Nanobody variants against a DUF3052 family protein

The starting design is a 119-residue nanobody that sits against a strand and a neighbouring helix of its target, a DUF3052 family protein from Alphaproteobacteria. All structures and binding effects here are computed; none are measured.

Target sequence: MTGPVDVVHLFALAAADLDPALAFLRRRIAQDGMIWVSWPKKSAKVPTDLTEDVIRASALRNNLVDVKVCSVDEIWSGLKLVVPKALRTG

Starting design: QVQLQESGGGLVQAGGSLRLSCAASGFTFSNYIMGWYRQAPGKEREFVAWILPNGSTAYADSVKGRFTISRDNAKNTVYLQMNSLKPEDTAVYYCAREGPGSDPDYDYWGQGTQVTVSS

Computed backbone of the complex, before any changes:
Amino acid sequence: MTGPVDVVHLFALAAADLDPALAFLRRRIAQDGMIWVSWPKKSAKVPTDLTEDVIRASALRNNLVDVKVCSVDEIWSGLKLVVPKALRTG
Amino acid sequence: QVQLQESGGGLVQAGGSLRLSCAASGFTFSNYIMGWYRQAPGKEREFVAWILPNGSTAYADSVKGRFTISRDNAKNTVYLQMNSLKPEDTAVYYCAREGPGSDPDYDYWGQGTQVTVSS
Repeated sequence: MTGPVDVVHLFALAAADLDPALAFLRRRIAQDGMIWVSWPKKSAKVPTDLTEDVIRASALRNNLVDVKVCSVDEIWSGLKLVVPKALRTG
Repeated sequence: QVQLQESGGGLVQAGGSLRLSCAASGFTFSNYIMGWYRQAPGKEREFVAWILPNGSTAYADSVKGRFTISRDNAKNTVYLQMNSLKPEDTAVYYCAREGPGSDPDYDYWGQGTQVTVSS
């Protein structure tokens, strides 16, 4: 396997995908790394059960915390996740 | 047993596009996270993209917005659409089946396909 990943961009399709995706990525990112989770805005009218709160809840279950939310573009919102400082090793 | 066979590599000018394919056999393809990695001469293999069983995707920062990973579970095939190619994308590209945990004996790699991007 390769070394830890510093920055990864996750495009999630449905809420059911979040826990397995974040569990996998949590094992692959560096201790000071980040995961950007992108999901469709409601204004984009793409069917999805993803929301900021759903993503935040899944992140917490996987030992990740959100530190920034932003509009990525007309279609996508983004939430930046990191390993909590207290849980970092090394 | 487990086989991963990449195809679609070649020589392309900067700004061009290529589509890589990886035919998989010997396992229940739809249950596994599949990935693409690349290795330039003299460099370590690096992560490019992952695709989860249900279709969620993850990308390295260097390829986000230019590369698209996809899968067809009916055909046991994973794809990498590479657009806006740059000379720094030159590498051997490997298809991978990601292991279920920390056990490296279950991680499998294809033979690789060369992608060369000329300026």

Numbering runs sequentially along each chain and follows no antibody scheme. In the binder's CDR2, Thr57 and Tyr59 pair backbone to backbone with target Phe11 and His9, while Asn54 and Ser56 hydrogen-bond to Asp17 in a target loop. Binder Ile33, Trp50 and Glu98 gather around Phe24 on the target helix, and framework residues meet the target's N-terminal stretch.

Round 1. Do Ser56Val in CDR2 and Ser102Gly in CDR3 disrupt association with the target?

Prediction: No, association is promoted, and this variant becomes the incumbent, the design that further mutations build on. Val56 trades serine's hydrogen bonds to target Leu13 and Asp17 for nonpolar contact with target Leu10. Gly102 gains a backbone hydrogen bond to target Arg28, which also engages binder Tyr37 and Asp107. Either mutation could be responsible.

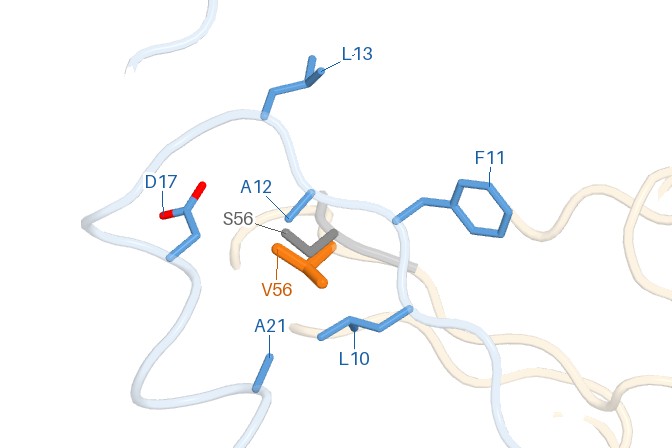
Ser56Val is shown with the old side chain gray, the new one orange, and target residues, including Leu10 and Asp17, blue. Only one of the repeated predictions is pictured each time, with dashes for its possible hydrogen bonds; the text follows the consensus of the predictions, so the two can differ.

Round 2. Where does Tyr59Trp in CDR2 stand relative to the incumbent?

Prediction: Far behind. Tryptophan keeps the backbone pairing and touches target His9 as well as Phe11, but binder Lys64 loses contact with that phenylalanine. The larger ring may displace a useful neighbour.

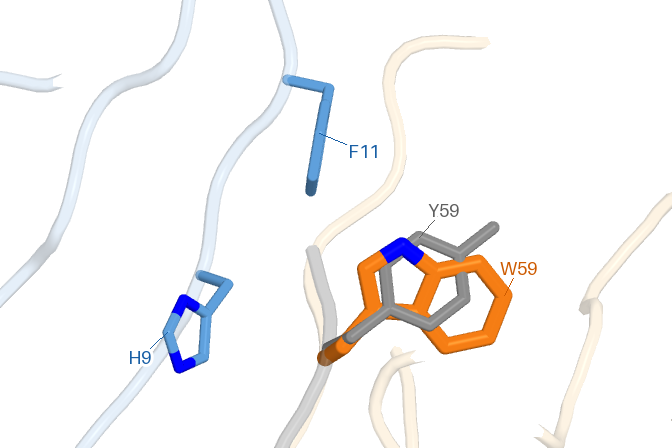
Tyr59Trp appears beside target His9 and Phe11.

Round 3. Does Asn54Ser in CDR2, with Asp107Leu in CDR3, outperform the incumbent?

Prediction: It does, and both mutations are kept. Ser54 stays against target Asp17 without asparagine's hydrogen bond, and Leu107 gives up the salt bridge to target Arg28. These losses do not explain the improvement.

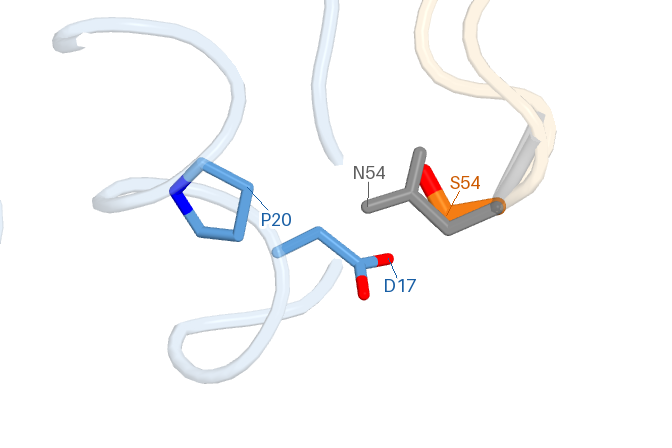
Asn54Ser is drawn with target Asp17 and Pro20.

Round 4. Do Ser54Asp and Ala58His, both in CDR2, disrupt association?

Prediction: Yes, severely, and no reliable binding arrangement emerges. Ser54 lies against target Asp17, where another acid may be repelled. Ala58 lies against target Leu10, where a histidine ring may not fit.

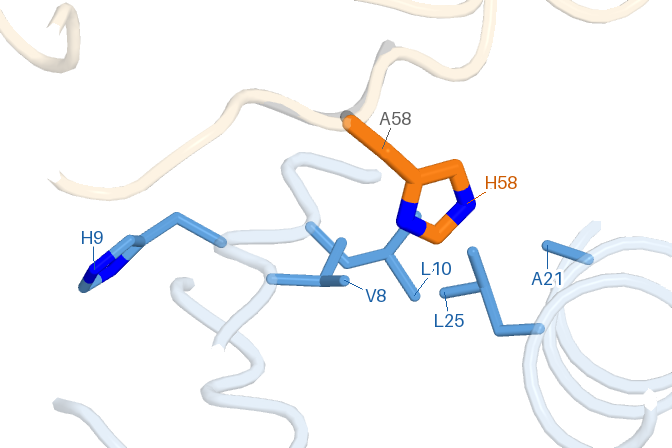
Ala58His is overlaid on the earlier design's pose, near target Val8, Leu10 and Leu25.

Round 5. How does Tyr59Lys compare with the incumbent?

Prediction: It falls behind. The backbone bond to target His9 and the contact with target Phe11 both survive, suggesting that a flexible, charged chain covers this aromatic patch less well than tyrosine's ring.

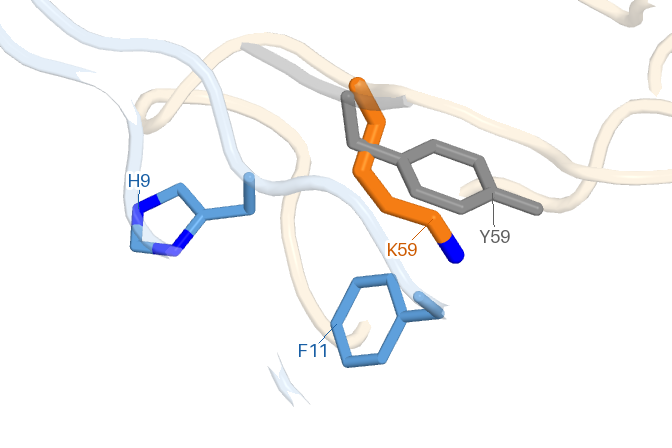
Tyr59Lys is shown with target His9 and Phe11.

Round 6. Is it fair to say that Pro100Tyr and Asp103Trp in CDR3 improve on the incumbent?

Prediction: No, they underperform badly. Neither residue at binder position 100 holds a lasting target contact, while Trp103 rests on target Arg27, which aspartate only grazes. The contacts leave the drop unexplained, though replacing proline might alter the loop's shape.

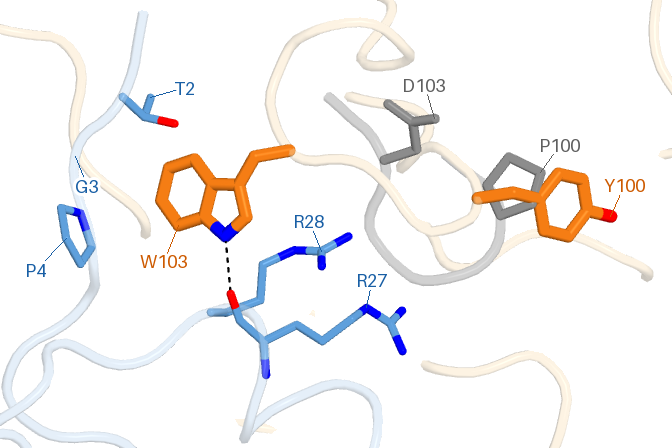
Asp103Trp and Pro100Tyr appear with target Thr2, Pro4, Arg27 and Arg28.

Round 7. Do Ser54Arg and Thr57Trp in CDR2 disrupt association?

Prediction: No, association is about the same, and the incumbent stays. Arg54 adds a salt bridge to target Asp17. Trp57 keeps threonine's backbone bond and spreads over target Phe11, Leu13 and Trp76. Extra contacts need not bring a net gain.

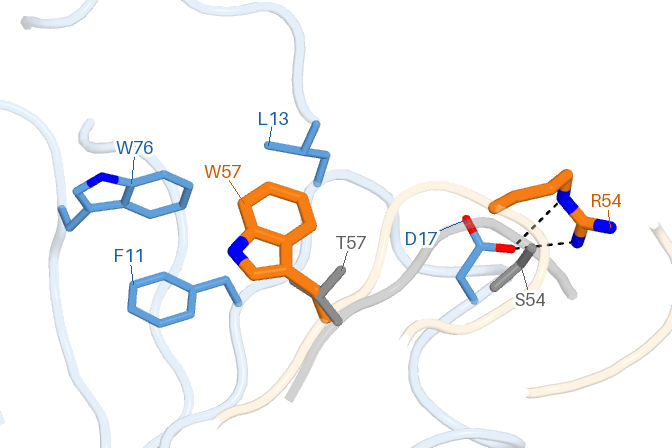
Thr57Trp and Ser54Arg are drawn with target Phe11, Leu13, Asp17 and Trp76.

Round 8. Where do Ile33Asn in CDR1 and Val56Gly in CDR2 leave the design?

Prediction: Far behind the incumbent. Asn33 loses isoleucine's contact with target Phe24, and Gly56 leaves target Leu10 and Asp17, merely brushing Phe11. Binder Ser54 gains a hydrogen bond to target Asp17, while binder Gly101 loses one to target Arg27. Lost nonpolar packing is a plausible cause.

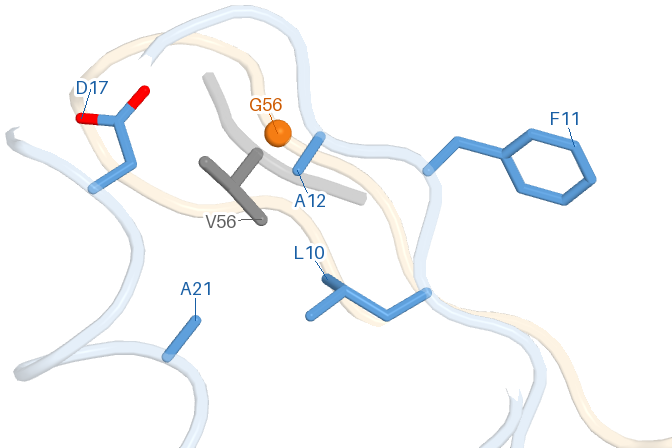
Val56Gly is shown near target Leu10, Phe11 and Asp17.

Round 9. Does Leu52Met in CDR2 outperform the incumbent?

Prediction: No, it underperforms by a wide margin. Methionine keeps leucine's contact with target Ala21 and adds target Pro20, so the contacts offer no clear reason. Its more flexible chain may be costlier to hold against the helix.

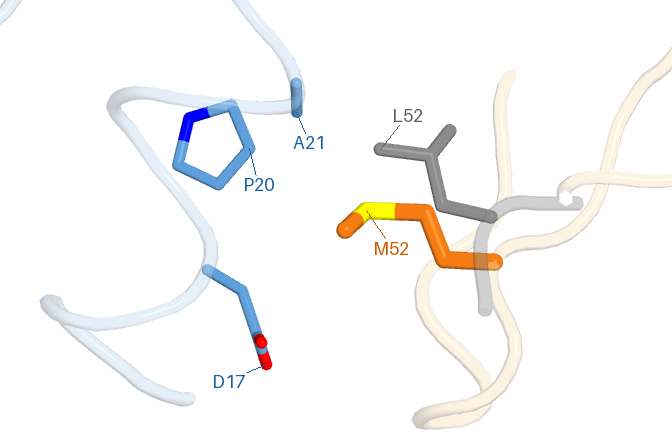
Leu52Met appears beside target Asp17, Pro20 and Ala21.

Round 10. Do Ile33Gln and Tyr59Leu disrupt association?

Prediction: Yes, greatly, and the binder's placement becomes uncertain. A polar amide replaces the hydrocarbon against target Phe24, and the ring against target Phe11 is removed. Either change could hurt.

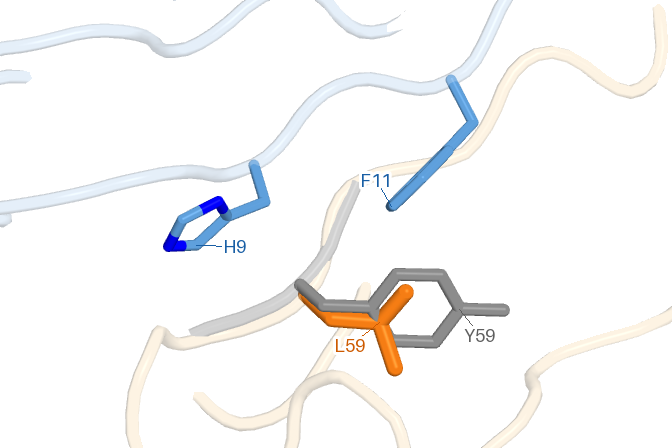
Tyr59Leu is superimposed on the earlier design's pose, beside target His9 and Phe11.

Round 11. Where does the CDR3 pair Glu98Ser and Asp103Asn stand against the incumbent?

Prediction: Far behind. Ser98 loses both glutamate's salt bridge to target Arg28 and its contact with target Phe24. Asn103 gains a hydrogen bond to target Arg27, but binder Gly101 loses its own. Removing two acids beside these arginines probably weakens the charge match.

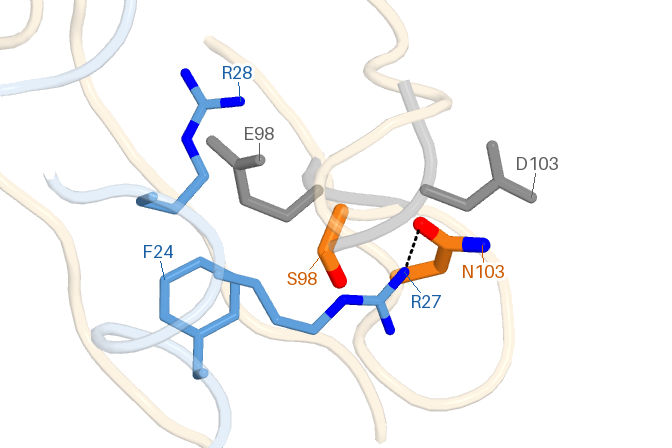
Glu98Ser and Asp103Asn are shown with target Phe24, Arg27 and Arg28.

Round 12. Is it fair to say that Trp50Gln in CDR2, with Glu98Trp, beats the incumbent?

Prediction: No, it does much worse and has no dependable pose. Trp50 spans target Val5, Phe24, Leu25 and Arg28, a surface glutamine is unlikely to cover. Tryptophan at binder position 98 also cannot supply glutamate's salt bridge.

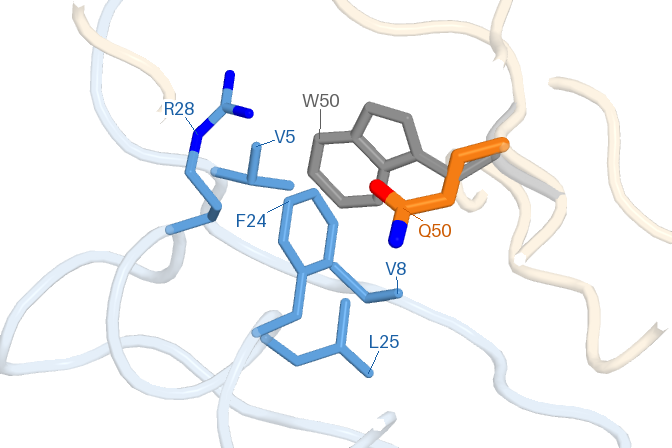
Trp50Gln is overlaid on the earlier design's pose, near target Val5, Phe24, Leu25 and Arg28.

Round 13. Do Ile33Ala and Leu52Trp disrupt association?

Prediction: No, association is promoted, and both mutations join the incumbent. Where leucine meets only target Ala21, Trp52 also reaches target Leu10, Phe24 and Leu25. Ala33 withdraws from that phenylalanine, perhaps making room for the rigid ring, though neither mutation is tested alone. Binder Trp50 and Glu98 shed some helix contacts, while framework Glu44 and Arg45 gain contacts near the target's N-terminus.

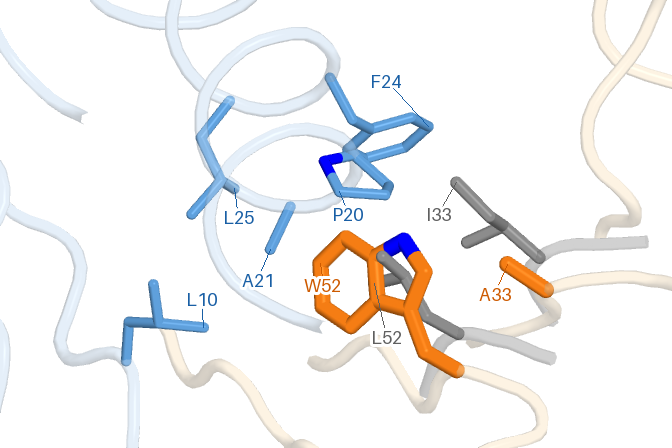
Leu52Trp and Ile33Ala appear with target Leu10, Ala21, Phe24 and Leu25.

Round 14. How does Ala58Gly, with Pro104Ser in CDR3, compare with the incumbent?

Prediction: It trails far behind, with no trustworthy placement. Ala58 touches target Leu10 and Leu25, and Pro104 rests against target Arg27 and Arg28. Both replacements remove nonpolar surface and may loosen the backbone.

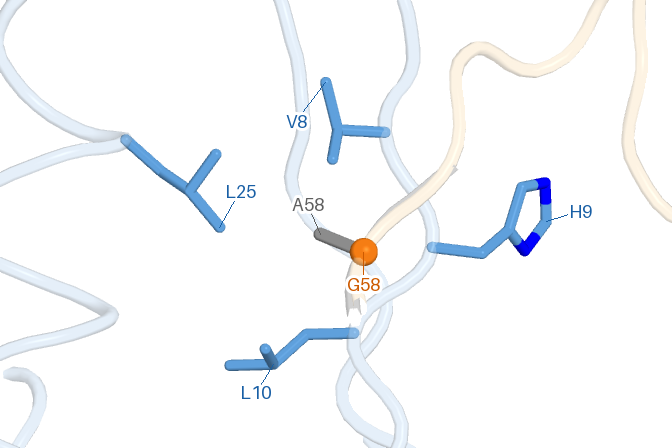
Ala58Gly is laid onto the earlier design's pose, near target Leu10 and Leu25.

Round 15. Does Val56Ile outperform the incumbent?

Prediction: It does, and it is carried forward. Isoleucine keeps valine's contacts with target Leu10, Ala12 and Asp17 and extends to Leu18, so its extra carbon probably fills spare hydrophobic space. Nearby, binder Ser54 gains a hydrogen bond to the backbone of target Ala16, and binder Trp52 meets target Asp17.

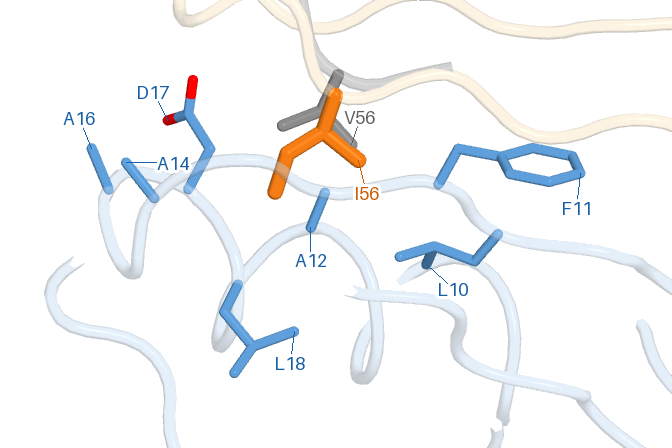
Val56Ile is drawn among target Leu10, Ala12, Asp17 and Leu18.

Round 16. Do Ser54Asp and Ile56Val disrupt association?

Prediction: Yes, severely, leaving no reliable pose. Valine shortens the side chain that reaches target Leu18, but it already gives a defined complex in round 13. Asp54 is the only difference from that design, which points to repulsion from target Asp17, a hydrogen-bond partner of the incumbent's serine.

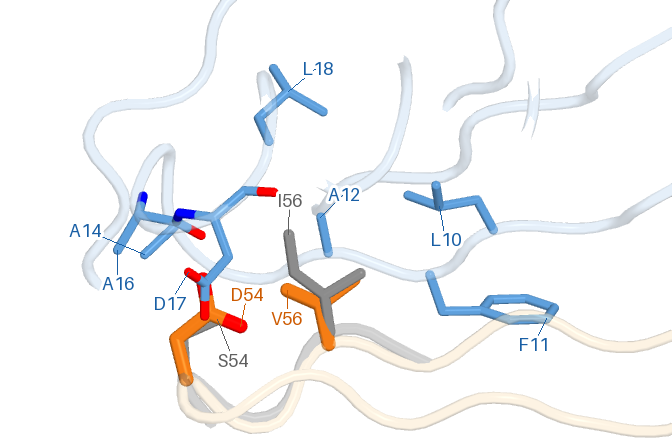
Ile56Val and Ser54Asp are overlaid on the earlier design's pose, with target Leu10, Ala16, Asp17 and Leu18.

Round 17. Where do Ser54Phe and Ala58His leave the design?

Prediction: Far behind the incumbent, with its position on the target unresolved. Phenylalanine cannot make serine's side-chain hydrogen bonds to target Ala16 and Asp17, and histidine may crowd target Leu25, which alanine touches. Their effects cannot be separated.

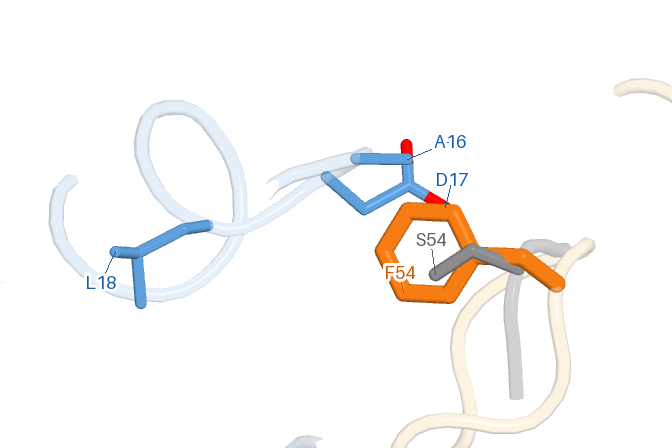
Ser54Phe is superimposed on the earlier design's pose, beside target Ala16, Asp17 and Leu18.

The best design overall comes from round 15 and is predicted to bind far better than the start, with a confidently modelled interface. It carries Ile33Ala, Leu52Trp, Asn54Ser, Ser56Ile, Ser102Gly and Asp107Leu.

Final design: QVQLQESGGGLVQAGGSLRLSCAASGFTFSNYAMGWYRQAPGKEREFVAWIWPSGITAYADSVKGRFTISRDNAKNTVYLQMNSLKPEDTAVYYCAREGPGGDPDYLYWGQGTQVTVSS

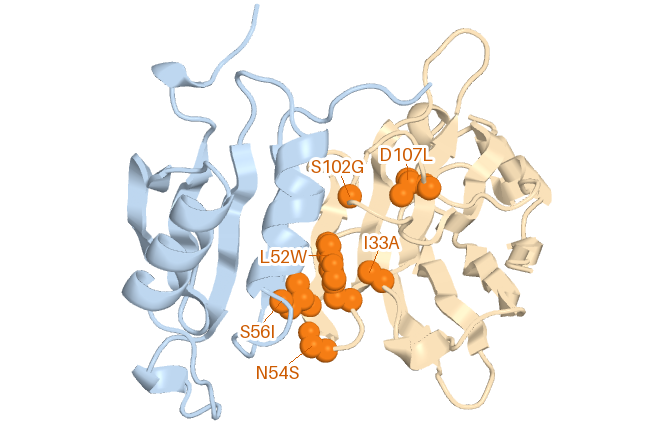
The final complex shows the target in pale blue and the binder in pale orange, with side chains that differ from the start as orange spheres.

What does this target want from a binder? The predictions favor a CDR2 that pairs with the target strand through the backbones of positions 57 and 59 and fills the nonpolar surface between strand and helix. That means isoleucine at binder position 56, tryptophan at 52 together with alanine at 33, and tyrosine at 59. Serine at 54 suits the target loop around Asp17. Binder Trp50, Ala58, Glu98, Pro100, Asp103 and Pro104 look worth keeping, although each is changed only alongside another mutation. CDR3 meets target Arg27 and Arg28, while the framework holds the target's N-terminus.

The predictions argue against methionine at binder position 52, aspartate at 54, and tryptophan or lysine at 59. Paired mutations also count, less directly, against glycine at 56, histidine or glycine at 58, and removing both acids at 98 and 103.